An acidic residue, an aspartate on a helix with a glutamate close by on either side, is the most distinctive feature of the site studied here. It belongs to an ACOT-type HotDog domain from Actinomycetes, a protein family whose members commonly act on acyl-CoA thioesters. The target sequence, possibly one domain of a longer protein, was MTDEEKRVQQAALSRVELRKAIEAEMTSQTYTSASTAPEVTHRFLAKPTDVNWGGNVHGGTAMEWIDEAATSVTMAWSGERTVAVYAGGIRFYQPVHIGDLVEVTARLVRTDARSMGVMVHLRAGNPRERHDQLPLAIHASMTYMATDLDGQPLPARPFTPTTDEDKALHAHVVRLRALRAEYEPIPLVAPQQATVKMTD

That aspartate is Asp67, with Glu64 and Glu68 as its neighbors. Nearby lie largely nonpolar strands (Val83 to Ala87, and the stretches around Met145 and Met198) and loops carrying both charges. The binder was a nanobody, and its starting sequence was QVQLVESGGGLVQAGGTLKLSCAASGSILAIALTAWYRQAPGKQRELVASINPFGRTDYADSVKGRFTISKDNAENTLYLRMNSLKPEDTAVYYCKAFDFEGGDFYEYWGQGTQVTVSS

A model of the two together, with the target as the first chain:
Amino acid sequence: MTDEEKRVQQAALSRVELRKAIEAEMTSQTYTSASTAPEVTHRFLAKPTDVNWGGNVHGGTAMEWIDEAATSVTMAWSGERTVAVYAGGIRFYQPVHIGDLVEVTARLVRTDARSMGVMVHLRAGNPRERHDQLPLAIHASMTYMATDLDGQPLPARPFTPTTDEDKALHAHVVRLRALRAEYEPIPLVAPQQATVKMTD
Amino acid sequence: QVQLVESGGGLVQAGGTLKLSCAASGSILAIALTAWYRQAPGKQRELVASINPFGRTDYADSVKGRFTISKDNAENTLYLRMNSLKPEDTAVYYCKAFDFEGGDFYEYWGQGTQVTVSS
């Protein structure tokens, strides 16, 4: 095996292990009432019109729910209209079924000069079963901006994480952003390595 | 670097329809907020419509119900369908993409396409 082949293989293995570590961290997180981060939760039953032939909610419908929750928390924080600018860190863990109780929790975790980072957890489960916490179905890390009436970016109202939980969420989003920069372009539905064909 | 090229403008009678297209380089439409703006002679550039990565749209009040923004990620093309056109819709129409890289926003603009609506 050539030195170039070893380097490429090691880089690929490193990215896989990093992804596994991030996924393990996200699935093991337990949120407490100690957090002071701005947060909203939307709760509803998944309706028959939300599902495909297999009785599962369409991925696109789930994305709309996620966008709505993140928009809500960012509008509340900024006092302005907000829109999604980037949606890259989306993971599907379990299907959402017709009749499930759905909880979509969006929490502000980071701000930059003109952006707001939001972590969204979509949990779903049969409401007639006992749940201490609904099972996690989707997690997403997204970026929003406040806009004026002309659609121009406004300064983001700063959020400073102060509790250990808020700091951990902030660090997680920063790590996801760094990972994104290493293997652009990344499809919006789920992280995967993209092959860019250079015609030049 | 993102390149945006508008087409589909022209002269049309009031009440008519036009469909503008914006061909984008790369896959920017799938992951970024994109929009149409317009600038009438002697006026400031104004937002007409936007569409986010999830497909959520927003419209200026002056065009709601008449204009529709859409995108085709497979063809990497942003569209603006303009119905019931009025003389006050006369303007140069611009395609815009926001790109988010390195913790900040970059704005990419097309060259614009002229739409003229006659009485």

Structures were modelled, and whether a change helped, hurt or made no difference to binding was likewise computed, not measured. Each variant was compared with the template, meaning the best design so far. The starting design had no reliably modelled placement on the target.

The first variant combined two changes: glutamine in place of Arg56 in CDR2 and lysine in place of Gly103 in CDR3. Without a dependable placement, neither old residue could be assigned a contact. The variant ranked worse, and the template was kept. The new residues could not be placed either, so the contacts offer no explanation.

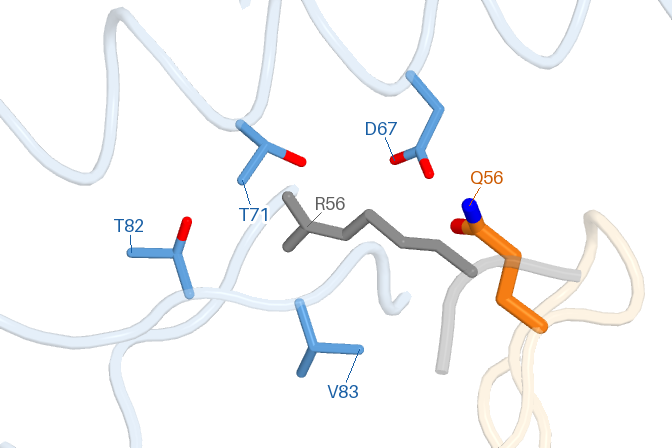
Close-up of glutamine in place of the binder's Arg56, with the old side chain in gray, the new one in orange and target residues Asp67, Thr71, Thr82 and Val83 in blue. Here and below, any dashes link polar atoms that lie close in one sampled model; only those that persist from model to model count as bonds in the text.

The next variant carried isoleucine in place of Pro53 in CDR2 and glutamate in place of Asp104 in CDR3, again with no known contacts beforehand. Predicted binding was stronger, and both changes entered the template. Ile53 now lay against the target's Ala84 and Tyr86, while Glu104 met Lys197 and Thr199 and hydrogen-bonded to Thr199. A nonpolar residue facing the strand and an acid near a lysine are both plausible matches, but the two effects were not separated.

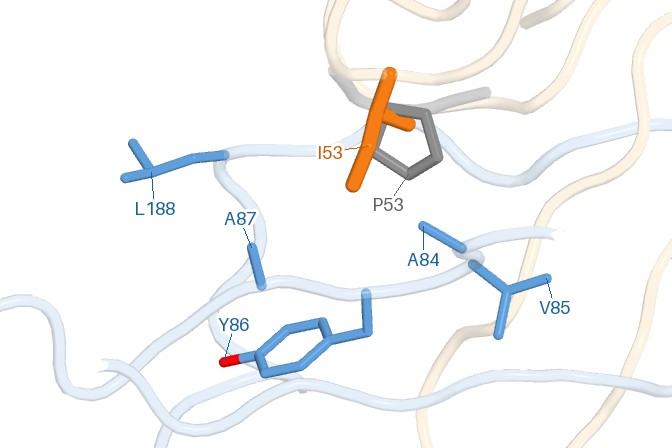
Close-up of isoleucine in place of the binder's Pro53, with target residues Ala84, Val85, Tyr86, Ala87 and Leu188.

Arginine then replaced Asp99 in CDR3, a residue with no steady contact to the target. This variant ranked better, and Arg99 was carried forward. The new side chain only grazed the target's Ala190 and Pro191, too little to account for the gain.

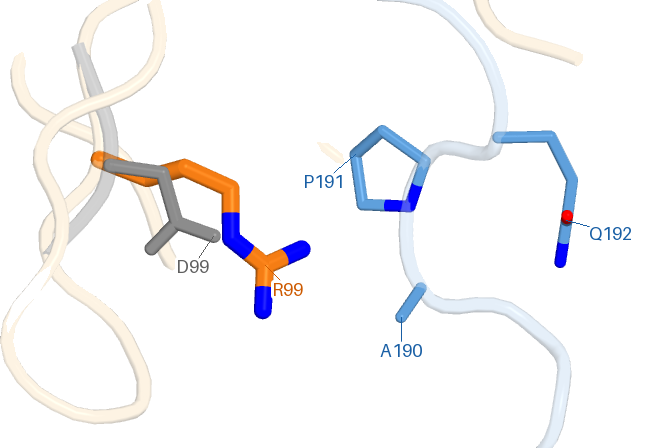
Close-up of arginine in place of the binder's Asp99, with target residues Ala190, Pro191 and Gln192.

Four changes followed together: tyrosine in place of Phe54, tryptophan in place of Phe98, aspartate in place of Arg99 and proline in place of Phe105. In the template, Phe54 sat against the target's Met63, Asp67, Ala84, Ala87 and Met142; Phe98 met Val85, Met145, Pro153 and Met198; and Arg99 grazed Ala190 and Pro191. Phe105 covered Arg114, Met145, Met198 and Asp200 and paired backbone to backbone with Met198. The variant was predicted to destabilize the complex severely, and none of the four was kept. No reliable placement remained. Proline lacks a backbone N–H and the phenylalanine ring, so it may have contributed, but the blame cannot be divided.

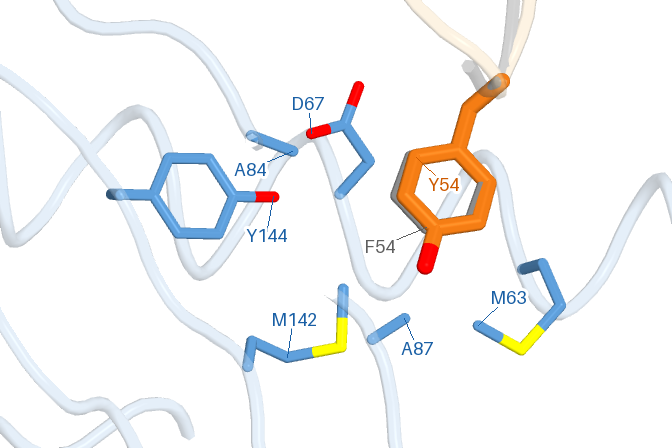
Close-up of tyrosine in place of the binder's Phe54, with the variant laid onto the earlier design's pose and target residues Met63, Asp67, Ala84, Ala87, Met142 and Tyr144.

Another CDR3 variant had tryptophan in place of Glu101, which lightly touched the target's Pro185, and valine in place of Tyr108, which rested on Gln193 and Ala194. It ranked far worse, and the template stood. The modelled placement was lost. Valine offers less surface than tyrosine, which may have mattered, though the tryptophan was never tested apart from it.

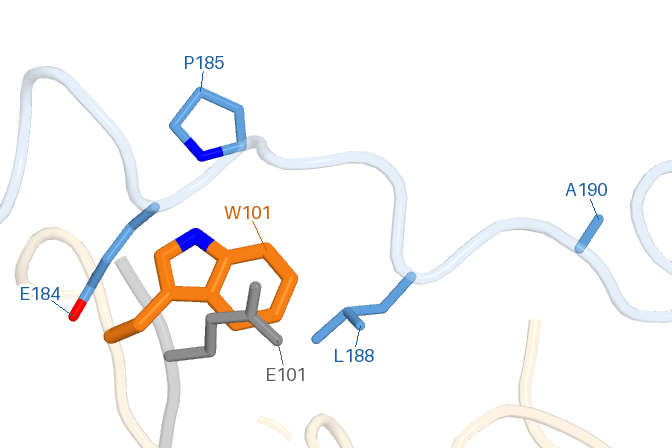
Close-up of tryptophan in place of the binder's Glu101, with target residues Glu184, Pro185, Leu188 and Ala190.

Two phenylalanines were then exchanged for smaller residues: isoleucine in place of Phe54 and leucine in place of Phe98, whose contacts were as described above. Predicted binding was stronger, and both changes were adopted. Ile54 kept Met63, Asp67 and Met142 but gave up Ala84 and Ala87, and Leu98 kept only Met145. Meanwhile the binder's Ile53 came to rest on Ala84, Val85 and Ala87, and Glu104 lost Thr199. The smaller side chains possibly left room for Ile53 to settle against the strand.

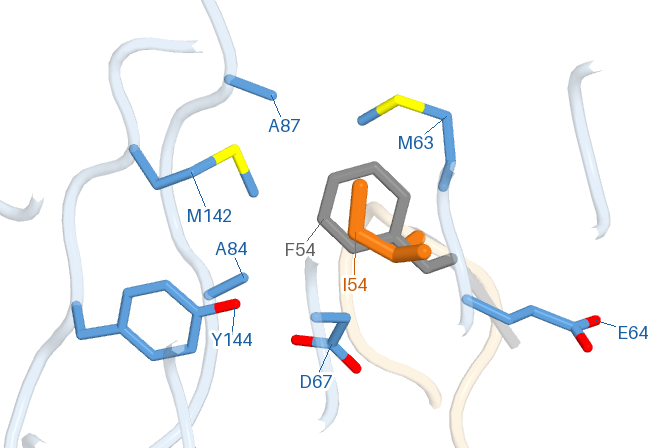
Close-up of isoleucine in place of the binder's Phe54, with target residues Met63, Glu64, Asp67, Ala84, Ala87, Met142 and Tyr144.

In CDR2, isoleucine took the place of Arg56, which lightly touched the target's Asp67, Glu68 and Thr71, and glycine took the place of Tyr59, which had no steady contact. The variant ranked worse, so Arg56 and Tyr59 stayed. Ile56 lay against Glu64 and Asp67, but the whole pose moved: Phe100 exchanged Tyr86 and Asp200 for Ser115, and Leu47 lost Asp150, while Lys96 gained a hydrogen bond to the backbone of Gly151 and Phe105 reached Pro153. Loss of a positive charge beside an acidic helix is a likely factor, with the glycine's share unknown.

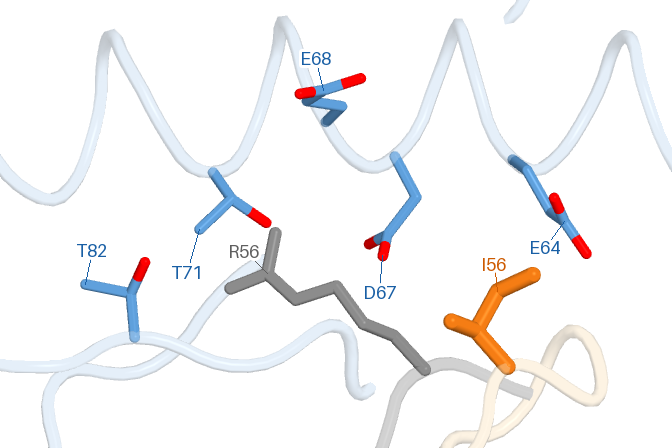
Close-up of isoleucine in place of the binder's Arg56, with target residues Glu64, Asp67, Glu68, Thr71 and Thr82.

Four CDR3 changes came next: glutamine in place of Glu101, arginine in place of Gly103, isoleucine in place of Glu107 and tryptophan in place of Tyr108. Glu101 had lightly touched the target's Pro185, Pro187 and Leu188, and Gly103 had paired through its backbone with Asp200. Glu107 had paired likewise with Thr195 and Val196 while lying against Val196 and Met198, and Tyr108 had rested on Val189 and Ala194. The combination was predicted to stabilize the complex, and all four entered the template. Gln101 met Glu184 and Leu188 and hydrogen-bonded to the backbone of Ile186. Arg103 formed a salt bridge with Asp112 and a side-chain hydrogen bond to the backbone of Asp200, despite sitting close to the like-charged Arg177. Ile107 kept its backbone pairing and Val196, and Trp108 covered Leu188 and Ala194. Elsewhere, the binder's Arg45 gained a salt bridge with Asp150. The added charge pairing may have helped, but no single change can claim the gain.

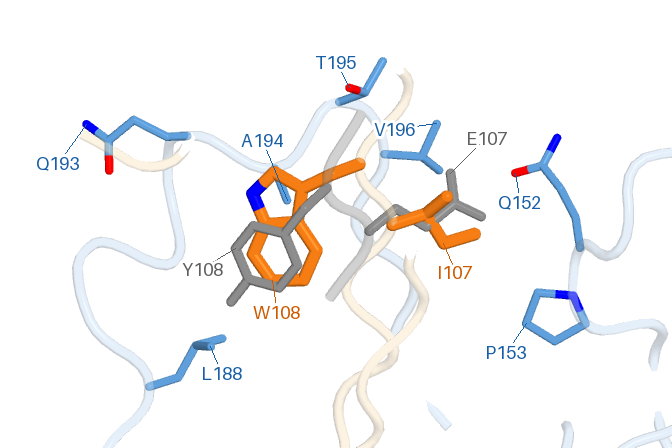
Close-up of isoleucine in place of the binder's Glu107 and tryptophan in place of Tyr108, with target residues Gln152, Pro153, Leu188, Gln193, Ala194, Thr195 and Val196.

A single change then put leucine in place of Phe105, which covered the target's Val85, Arg114, Met145, Pro153 and Asp200 and paired with the backbone of Met198. The variant ranked far worse, and Phe105 was retained. No dependable placement survived. Leucine is also nonpolar, so the missing aromatic ring and its breadth are the likely cause.

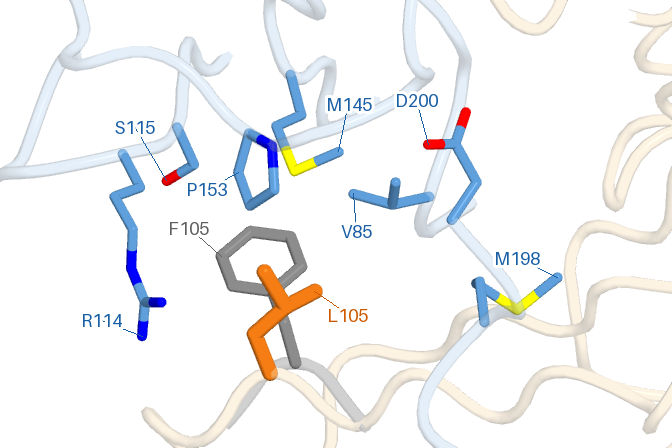
Close-up of leucine in place of the binder's Phe105, with target residues Val85, Arg114, Ser115, Met145, Pro153, Met198 and Asp200.

The following variant had leucine in place of Ile31 and threonine in place of Leu33, both in CDR1, with tyrosine in place of Ile53 and arginine in place of Tyr106. Ile31 grazed the target's Ile186, Leu33 sat on Val83, Ile53 on Ala84, Val85 and Tyr86, and Tyr106 on Leu188, Pro191, Ala194 and Lys197. Predicted binding was far weaker, and the template was unchanged. The placement was lost again. An arginine near Lys197 would set like charges together, one possible reason among four changes.

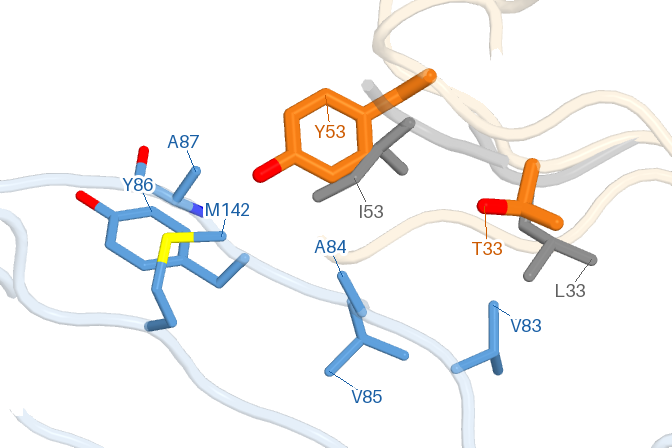
Close-up of tyrosine in place of the binder's Ile53 and threonine in place of Leu33, with the variant laid onto the earlier design's pose and target residues Val83, Ala84, Val85, Tyr86, Ala87 and Met142.

Tryptophan in place of Arg103 tested that position alone, where the arginine held the target's Asp112 and Asp200 and lay on Arg177. The variant ranked far worse, and Arg103 remained. Trp103 still covered Arg177 and kept the backbone pairing with Asp200, but the salt bridge and the side-chain hydrogen bond were gone. Arg99 also lost its hydrogen bond to the backbone of Ile186, and Tyr106 and Trp108 lost Leu188. Tryptophan cannot replace a positive charge, which probably explains much of the loss.

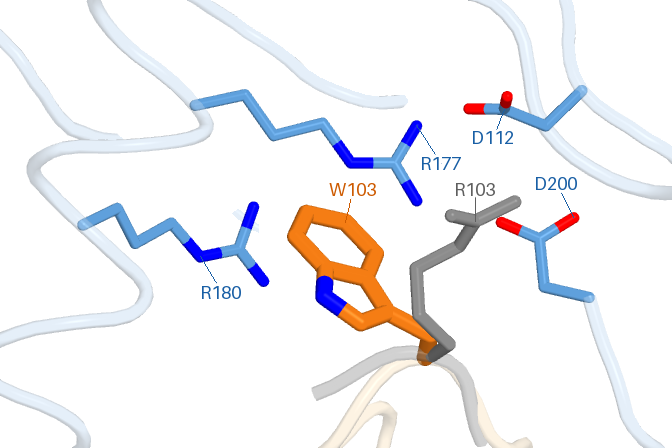
Close-up of tryptophan in place of the binder's Arg103, with target residues Asp112, Arg177, Arg180 and Asp200.

Phenylalanine was next placed at two neighboring positions, in place of Leu98, which met the target's Met145 and Pro153, and of Arg99, which hydrogen-bonded to the backbone of Ile186 and lay on Leu188. This variant ranked worse, and neither change was kept. Phe98 met Val85 and Met145, and Phe99 held only Leu188. Phe105 gained Met198, but Tyr37 lost its hydrogen bonds to the backbones of Asp150 and Gly151, and Arg103 lost its contact with Arg177. A phenylalanine side chain cannot hydrogen-bond as arginine's did, which may be part of the cost.

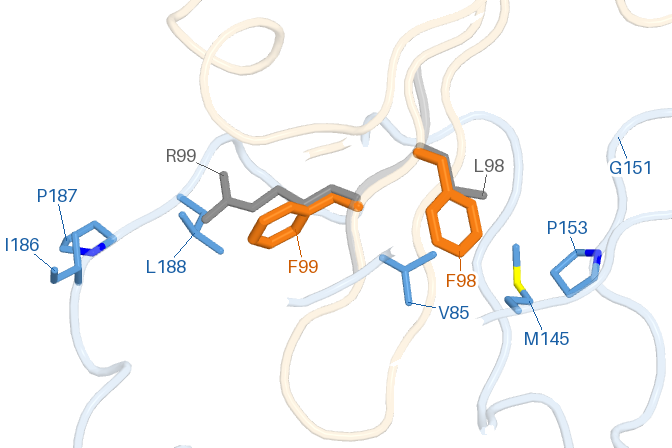
Close-up of phenylalanine in place of the binder's Leu98 and Arg99, with target residues Val85, Met145, Gly151, Pro153, Ile186, Pro187 and Leu188.

Asparagine in place of Leu33, which rested on the target's Val83, was paired with tyrosine in place of Leu98, which met Met145 and Pro153. The variant was predicted to destabilize the complex strongly, and both leucines stayed. Asn33 kept Val83 and even gained a hydrogen bond to the backbone of Ala84, while Tyr98 met Val83 and Met145. However, Tyr37 lost its bond to the backbone of Asp150, and Arg99 lost both Ile186 and Leu188. More polar side chains in a largely nonpolar area may have been unfavorable overall.

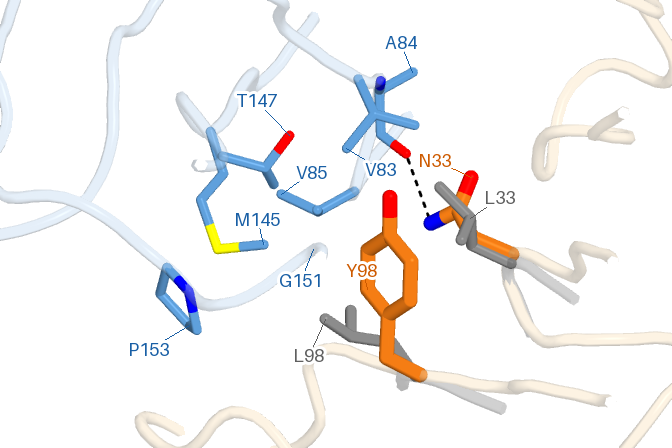
Close-up of tyrosine in place of the binder's Leu98 and asparagine in place of Leu33, with target residues Val83, Ala84, Val85, Met145, Thr147, Gly151 and Pro153.

Proline in place of Leu98 was then tried alone, against the same contacts with Met145 and Pro153. It ranked far worse, and Leu98 was kept. The modelled placement disappeared. Proline is smaller and more rigid than leucine, so it may have both filled the spot poorly and disturbed the loop.

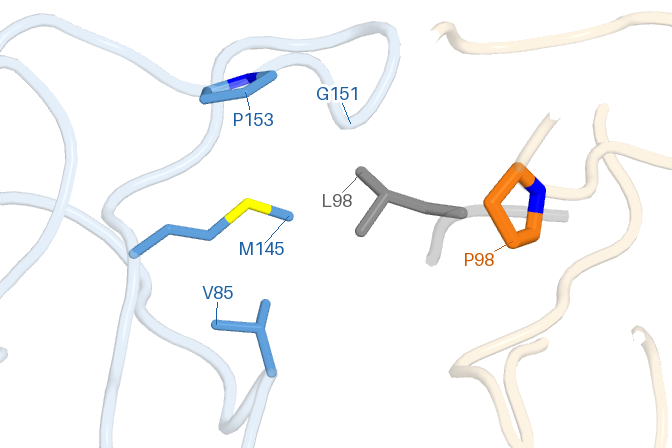
Close-up of proline in place of the binder's Leu98, with the variant laid onto the earlier design's pose and target residues Val85, Met145, Gly151 and Pro153.

Finally, glutamate returned in place of Ile107, which paired through its backbone with the target's Thr195 and Val196 and lay against Val196. Predicted binding was far weaker, and Ile107 stayed. The pose shifted, and Glu107 merely brushed Gln152. Ile53 gained Ala87 and Phe100 gained Thr143, but Arg45 lost its salt bridge with Asp150, Tyr37 its bond to the backbone of Gly151, and Arg56 its contact with Glu64. A charged side chain suits Val196 poorly, although an earlier template had accommodated glutamate here in a different sequence.

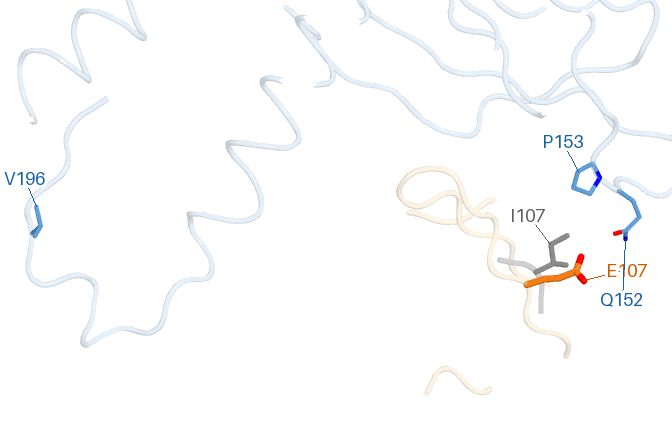
Close-up of glutamate in place of the binder's Ile107, with target residues Gln152, Pro153 and Val196.

The best design overall was therefore the template formed when Gln101, Arg103, Ile107 and Trp108 were added to Ile53, Ile54, Leu98, Arg99 and Glu104. It ranked far better than the starting design, with moderate confidence in its modelled interface. Its sequence was QVQLVESGGGLVQAGGTLKLSCAASGSILAIALTAWYRQAPGKQRELVASINIIGRTDYADSVKGRFTISKDNAENTLYLRMNSLKPEDTAVYYCKALRFQGREFYIWWGQGTQVTVSS

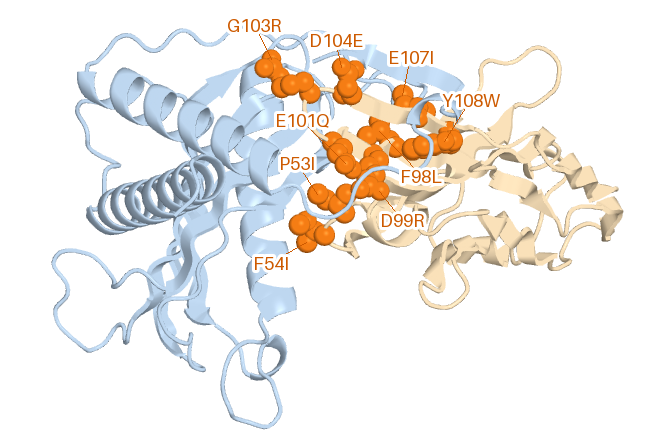
The whole final complex, with the target in pale blue, the binder in pale orange and the side chains that differ from the starting design as orange spheres.

Taken together, the predictions favored a binder whose CDR3 carried most of the interface. The clearest evidence came from single changes. Position 105 needed phenylalanine over the target's Val85, Met145 and Pro153, since leucine did not suffice. Position 98 favored leucine over proline, and larger aromatics there fared poorly in later combinations. Position 103 favored arginine, between Asp112 and Asp200, over tryptophan; lysine there had failed only alongside another change, before any pose was available. Position 107 favored isoleucine against Val196 over glutamate.

Other preferences were less certain because changes came together. They included nonpolar residues at 33, 53 and 54 against the target's strands and Met63, an arginine at 56 facing Asp67 and its acidic neighbors, arginine at 99, glutamate at 104 near Lys197, and broad aromatics at 106 and 108 along the Leu188 to Ala194 stretch. In the framework, Arg45 and Tyr37 were modelled as holding the Asp150 loop. The predictions advised against proline in the CDR3 contact region, against giving up the positive charge at 103, and against judging a change by one new hydrogen bond when contacts elsewhere are lost.